The target is an EfeO-type cupredoxin-like domain-containing protein from a Thermoleophilaceae bacterium.

Target sequence: MRAASVLLFAGASILSAGCSDAPDDRPARSVTVPPSKAVEIRAEEYRFDPGRVVVKEAGAGARLRIVMRNRGKLAHNLNVRKEDRDLASIRSFPPGQERAVSASLTPGDYELVCTVADHEDLGMVGKLEVR

Starting minibinder sequence: GVPREEFLSRNRDLIERAYRRSGNETLKKFLEQAEREGTISVAEAVQVLDAIMQALPPSETRPFRGYLRELRRRL

A model of the two together, with the target as the first chain:
Amino acid sequence: MRAASVLLFAGASILSAGCSDAPDDRPARSVTVPPSKAVEIRAEEYRFDPGRVVVKEAGAGARLRIVMRNRGKLAHNLNVRKEDRDLASIRSFPPGQERAVSASLTPGDYELVCTVADHEDLGMVGKLEVR
Amino acid sequence: GVPREEFLSRNRDLIERAYRRSGNETLKKFLEQAEREGTISVAEAVQVLDAIMQALPPSETRPFRGYLRELRRRL
Repeated sequence: MRAASVLLFAGASILSAGCSDAPDDRPARSVTVPPSKAVEIRAEEYRFDPGRVVVKEAGAGARLRIVMRNRGKLAHNLNVRKEDRDLASIRSFPPGQERAVSASLTPGDYELVCTVADHEDLGMVGKLEVR
Repeated sequence: GVPREEFLSRNRDLIERAYRRSGNETLKKFLEQAEREGTISVAEAVQVLDAIMQALPPSETRPFRGYLRELRRRL
């Protein structure tokens, strides 16, 4: 029957488990790592993945290694920001490459921001929590 | 793609000023290859315009934002 081919799960994405999404109440993909593990972030247009990173068991603070892979089509950067100050940065770099930076961070909430052009306005922000 | 000569003739001044202020590697590479024949990809064109937008104040980049938006739709 034509219904089977048209219903080739055309509505299946709506009927699947995805129907329970709460977009405004849910952060992007979240990961938790110890401070001894690199914080691994993928960049694309226009987001970081994971969009939220929790570094647990940091004690009074940690020296973190942050590794970014550019999986997009455009150049991107990364700034670790708190209270309008950039505490660590990865300069803009091309698609298909990766870069790293080390940051000594005390416990608290930080932002991950791409400041290339207007990418932040397009939604290229994330969260970094040090606990 | 976009013809390289056309893109360069349209944007050379902005590219050169943005490079002078920022040292951006995307702009440097583009300028070093400016005399090459052919086309540039939409992604490369957007990257160049993004680099200009990063390096110059909004008042100097506002005129090309429509063009940038148009290229982004093709990305």

All structures, gains, losses and neutral results here are computed estimates, not measurements.

## Step 1: Asp50→Gln

With the starting design as the template (the best design so far), Asp50→Gln in binder helix 3 was predicted to be deleterious. Asp50 had rested against target Val116 and Ala117 and hydrogen-bonded to His119, though it lay near the like-charged Asp118. Glutamine removed that charge, but the binder could no longer be placed reliably, suggesting that the acid contributed more than it cost in this arrangement.

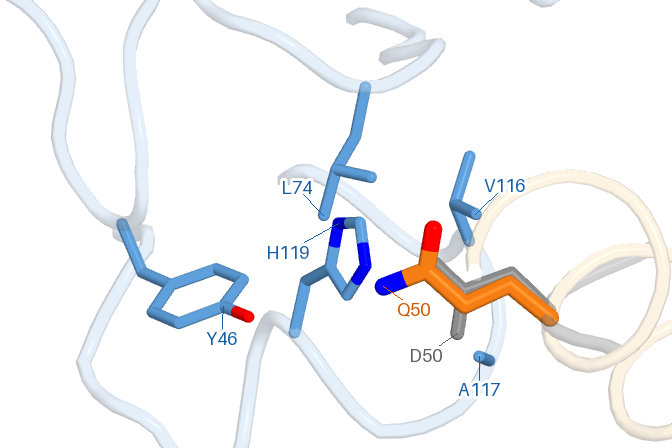
Asp50→Gln overlaid on the template's pose, with the old side chain in gray, the new one in orange, and target Tyr46, Leu74, Val116, Ala117 and His119 in blue. Dashes in these pictures mark polar contacts in a single prediction; only those that persist from model to model count as bonds in the text.

## Step 2: Arg72→Asn

Arg72→Asn, in helix 4, was also predicted to be deleterious. The arginine had formed a salt bridge with target Asp118, which a short, uncharged asparagine cannot reproduce. That loss may explain why the variant had no well-defined binding mode.

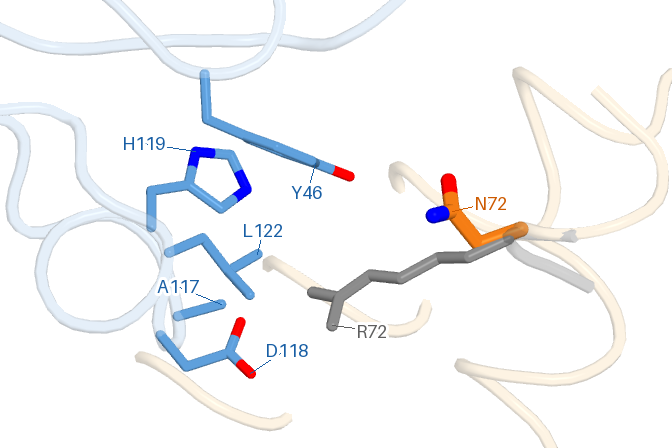
Arg72→Asn overlaid on the template's pose, near target Tyr46, Ala117, Asp118, His119 and Leu122.

## Step 3: Gln47→Arg and Asp50→Glu

Pairing Gln47→Arg with Asp50→Glu in helix 3 gave a deleterious prediction. Gln47 had leaned on target Leu74, while Asp50 held the hydrogen bond to target His119. With both side chains longer and a positive charge added, the binder's placement became uncertain. This step alone could not assign blame to either substitution.

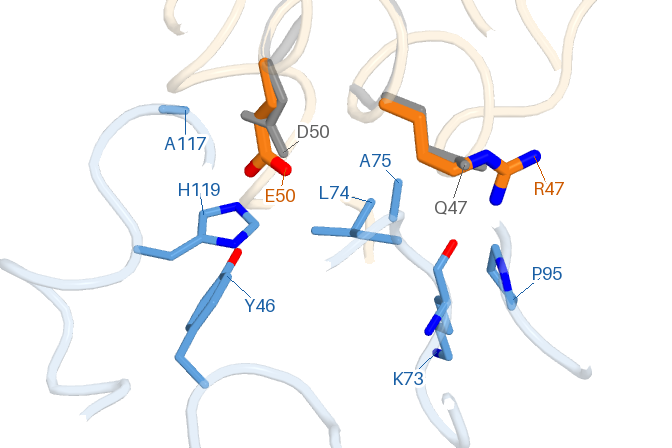
Gln47→Arg and Asp50→Glu overlaid on the template's pose, with target residues including Lys73, Leu74, Ala117 and His119.

## Step 4: Asp50→Gly and Arg72→Asn

Together, Asp50→Gly and Arg72→Asn were predicted to be neutral, and the template stayed. The old links to target His119 and Asp118 disappeared, and neither new residue made a lasting contact. The binder adopted a different pose, so the result did not show that those links were dispensable in the original one.

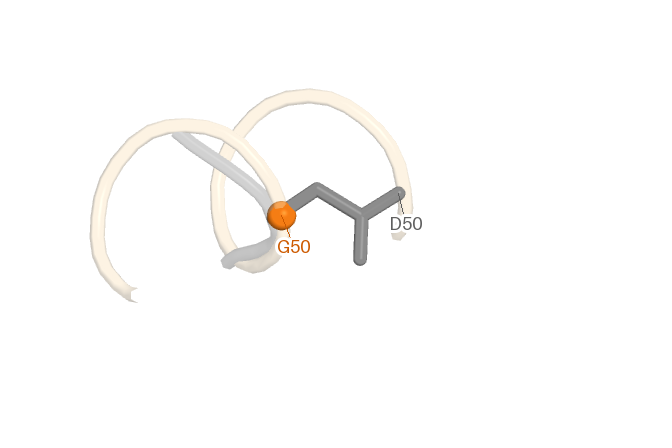
Asp50→Gly with the old binder overlaid on the new pose and no target residue near enough to draw.

## Step 5: Lys29→Arg

The predicted effect of Lys29→Arg in helix 2 was neutral, and it was not kept. Neither side chain engaged the target consistently. Although the pose shifted, swapping one positive residue for another outside the interface offered no evident advantage.

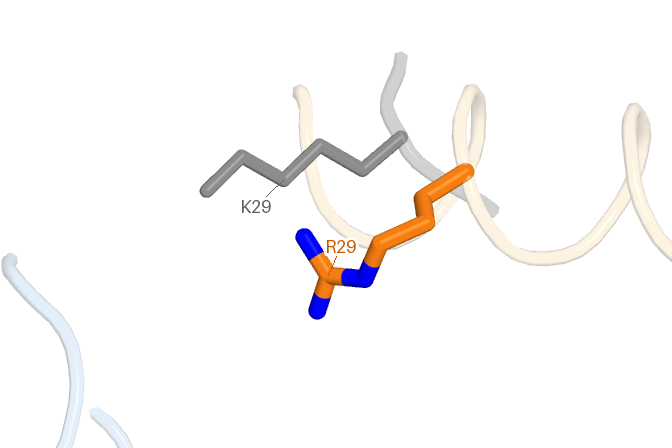
Lys29→Arg, with no target residue in drawing range.

## Step 6: Gln54→Met

Gln54→Met in helix 3 was predicted to be beneficial, and this variant became the template. Glutamine had hydrogen-bonded to the backbone of target Ala117, whereas methionine settled against both Val116 and Ala117. A flexible, nonpolar side chain apparently suited this small hydrophobic patch well enough to outweigh the lost bond.

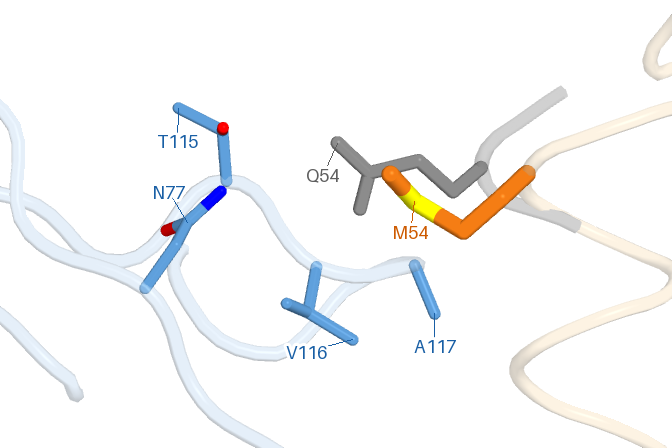
Gln54→Met beside target Asn77, Thr115, Val116 and Ala117.

## Step 7: Ile52→Val

Ile52→Val came out neutral in the prediction and was not carried forward. Although it belonged to helix 3, position 52 made no persistent contact with the target before or after, which probably explains why trimming a methyl group mattered little.

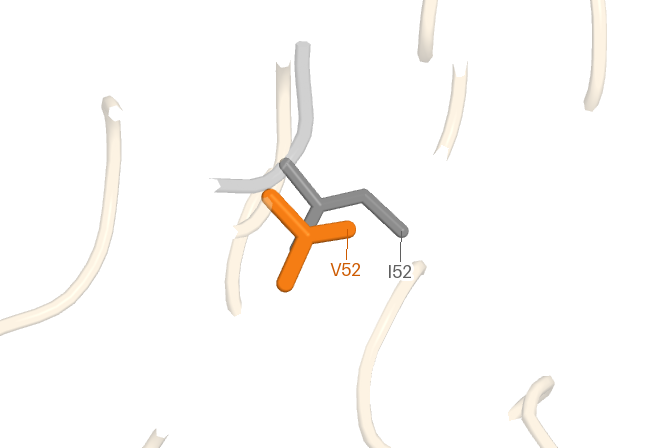
Ile52→Val, with no target residue close enough to show.

## Step 8: Ala43→Glu

Ala43→Glu, also in helix 3, was predicted to be strongly deleterious. Alanine had only grazed target Lys73 and Leu74. Glutamate might seem a natural partner for that lysine, yet no dependable complex emerged. The site may have had little room for a larger, charged group next to the leucine.

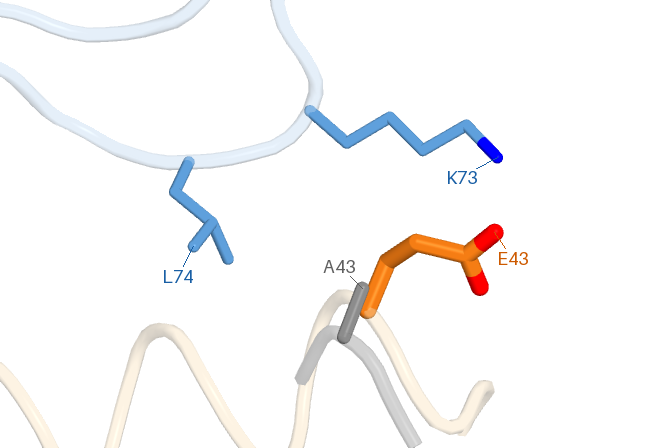
Ala43→Glu beside target Lys73 and Leu74.

## Step 9: Ala43→Trp and Leu75→Lys

The prediction for Ala43→Trp with Leu75→Lys was strongly deleterious. Leu75, the binder's C-terminal residue, had nestled against target Lys73 and Leu74, the same pair that Ala43 brushed. The variant lacked a clear docking position. Tryptophan may have crowded the site, or the new lysine may have been repelled by target Lys73, but the effects could not be separated.

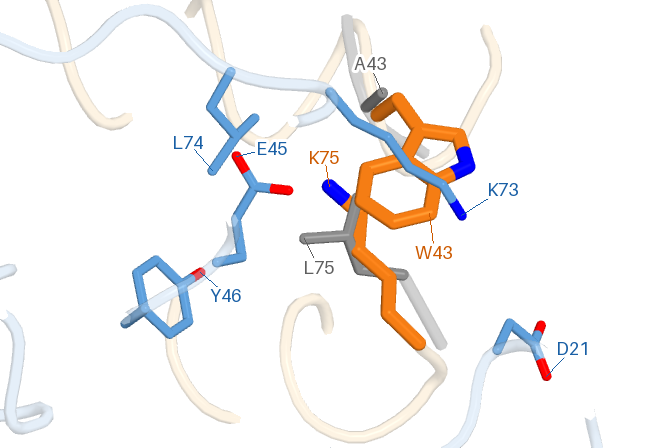
Ala43→Trp and Leu75→Lys overlaid on the template's pose, with target Asp21, Glu45, Tyr46, Lys73 and Leu74.

## Step 10: Ala43→Gly

Ala43→Gly was likewise predicted to be strongly deleterious, leaving the binder's orientation unresolved. Crowding could not explain this loss. Glycine removed the methyl group near target Lys73 and Leu74, and it also tends to destabilize helices. Across the variants at this position, alanine seemed to offer a useful combination of small size and helix support.

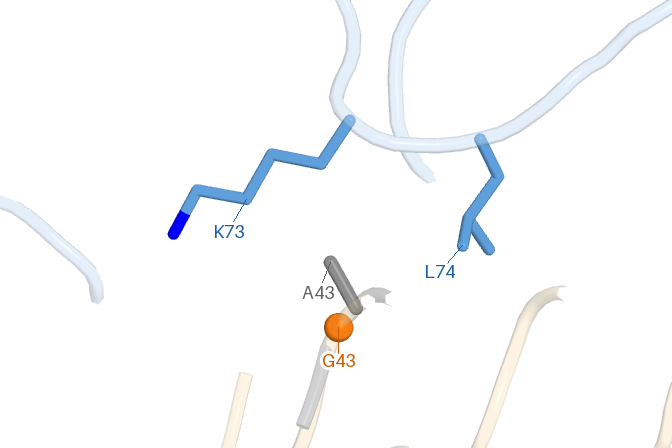
Ala43→Gly overlaid on the template's pose, next to target Lys73 and Leu74.

## Step 11: Met53→His

A strongly deleterious effect was predicted for Met53→His in helix 3. Methionine had lain against target Ala117 and Asp118, and with histidine no trustworthy arrangement was found. A rigid, more polar ring probably could not follow this target loop as the pliable methionine had.

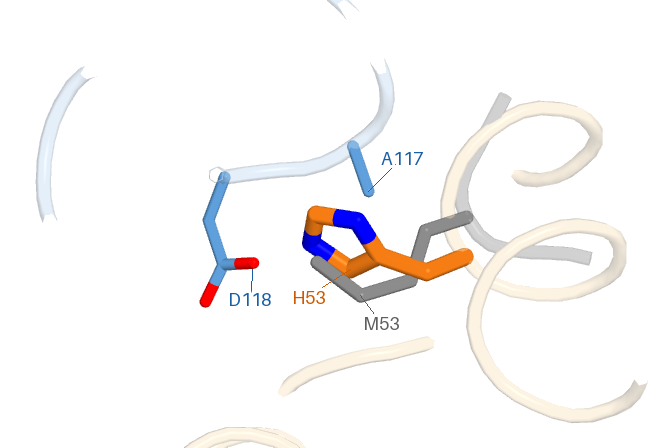
Met53→His overlaid on the template's pose, next to target Ala117 and Asp118.

## Step 12: Gln47→Leu

Gln47→Leu was predicted to be strongly deleterious. In this template, Gln47 both touched target Leu74 and hydrogen-bonded to the backbone of Ala75. Leucine's branched, nonpolar side chain could not make that bond, and the complex became ill-defined. Glutamine's polarity or shape seemed to matter, even beside a hydrophobic target residue.

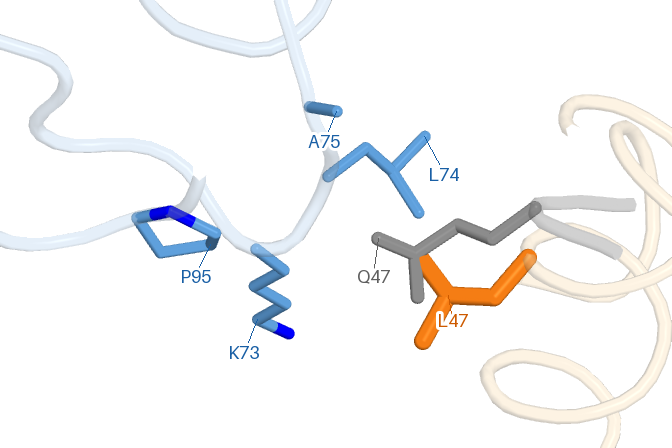
Gln47→Leu with target Lys73, Leu74, Ala75 and Pro95.

## Step 13: Gln33→Asp and Arg69→Glu

Combining Gln33→Asp in helix 2 with Arg69→Glu in helix 4 was predicted to be beneficial, and both joined Met54 in the template. Neither position had a stable target contact before or after, so contacts did not explain the gain. The binder's more negative charge may have played a part, but neither substitution was tested alone.

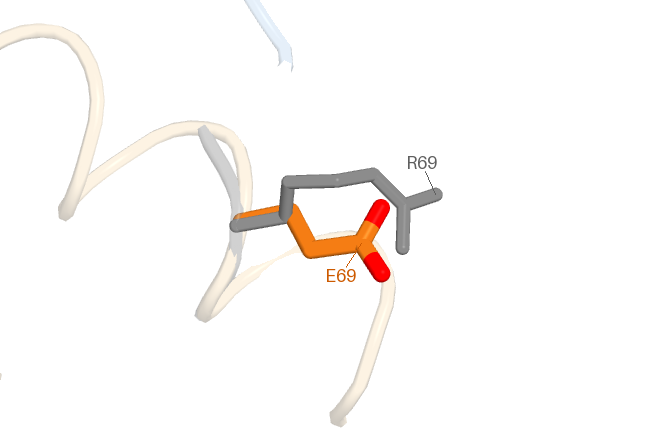
Arg69→Glu with the old binder overlaid on the new pose and no target residue near enough to draw.

## Step 14: Arg72→Asn and Arg73→Ser

Arg72→Asn plus Arg73→Ser produced a strongly deleterious prediction. Arg72 had by now added a hydrogen bond with target Tyr46 to its salt bridge with Asp118, while Arg73 had no regular partner on the target. Without the arginines, the binder found no convincing placement. Losing Arg72 was the likelier cause, given step 2, though Arg73 may also have contributed.

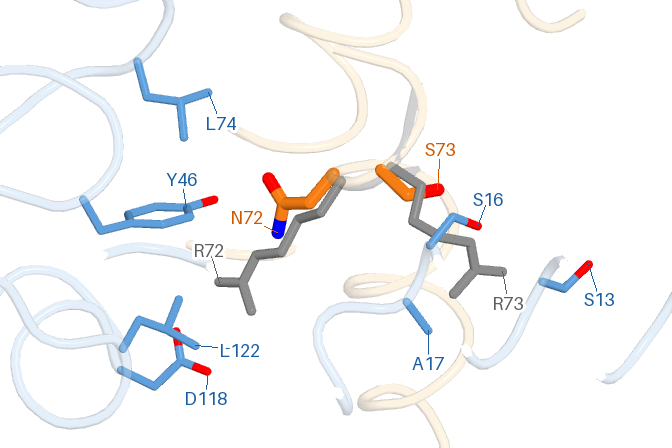
Arg72→Asn and Arg73→Ser overlaid on the template's pose, with target residues including Tyr46, Leu74, Asp118 and Leu122.

## Step 15: Asp50→Glu

On its own, Asp50→Glu was predicted to be beneficial and entered the template. Glutamate kept the contact with target Ala117 and the hydrogen bond to His119, and now also lay snugly against that histidine. The extra methylene plausibly improved the fit, even though target Asp118 remained close and binder Gln47 lost its hydrogen bond to the target's Ala75 backbone. This cast suspicion on Gln47→Arg in step 3, although the template had changed in between.

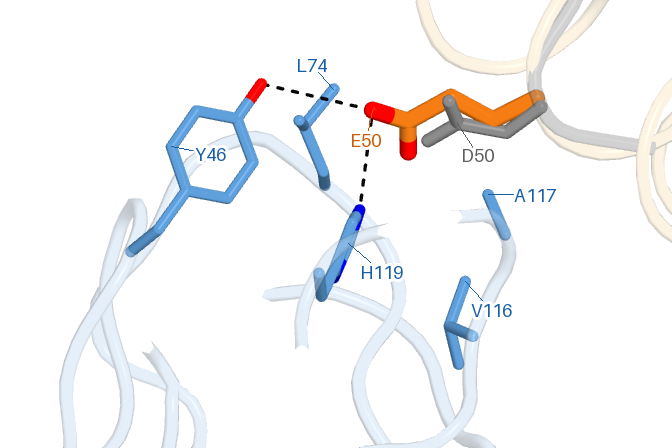
Asp50→Glu with target Tyr46, Leu74, Val116, Ala117 and His119.

## Step 16: Met54→Tyr

Met54→Tyr was predicted to be strongly deleterious, so methionine stayed. Tyrosine still met target Ala117 but lost the contact with Val116. Since glutamine had also lacked that contact, methionine's advantage probably came from conforming to both residues, which the bulky, rigid ring did not do.

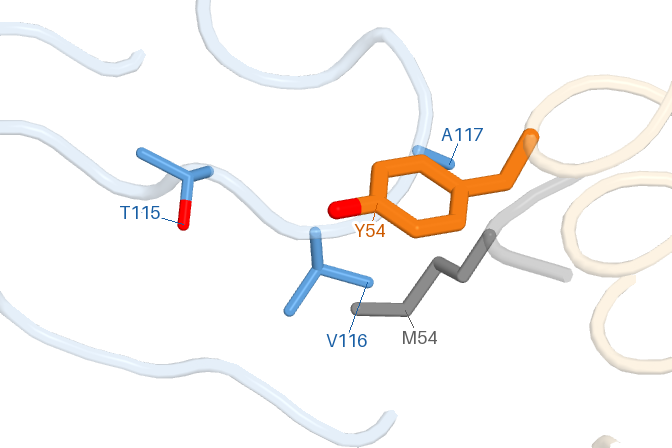
Met54→Tyr beside target Thr115, Val116 and Ala117.

## The resulting design and what the target wants

The best design carried Gln33→Asp, Asp50→Glu, Gln54→Met and Arg69→Glu. Together they were predicted to be strongly beneficial relative to the start, and the interface was modelled with confidence.

Final sequence: GVPREEFLSRNRDLIERAYRRSGNETLKKFLEDAEREGTISVAEAVQVLEAIMMALPPSETRPFRGYLEELRRRL

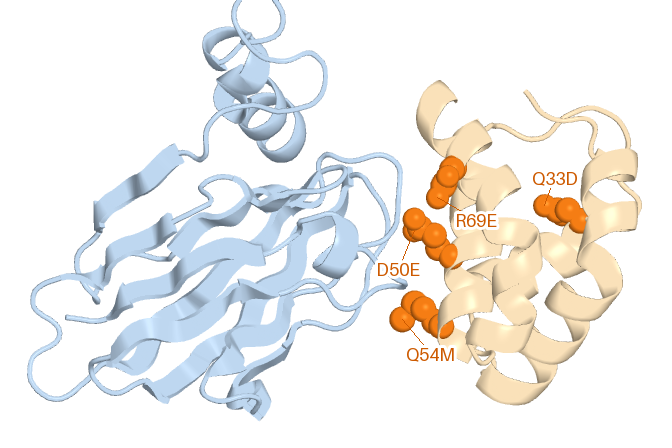
The whole final complex, with the target in pale blue, the binder in pale orange and the side chains that differ from the start as orange spheres.

The predictions favored a binder that met the target's loops with helix 3, helix 4 and its C-terminus. They preferred flexible, nonpolar methionines at binder positions 53 and 54, covering target Val116 through Asp118. Beside these, they favored glutamate at 50 to reach target His119, and arginine at 72 to pair with target Asp118 and Tyr46. Binder Val46 and Leu75 supplied hydrophobic contact with target Leu74, and Leu75 also touched Glu45 and made a backbone hydrogen bond to Lys73, though neither binder position was varied alone.

Alanine at 43 and glutamine at 47 were best left in place, despite their modest contacts. In this pose, the predictions disfavored rings at 53 or 54, glycine or glutamate at 43, leucine at 47, and neutral amides in place of the charges at 50 or 72. Away from the interface, conservative swaps made little difference, while acids at 33 and 69 were favored as a pair.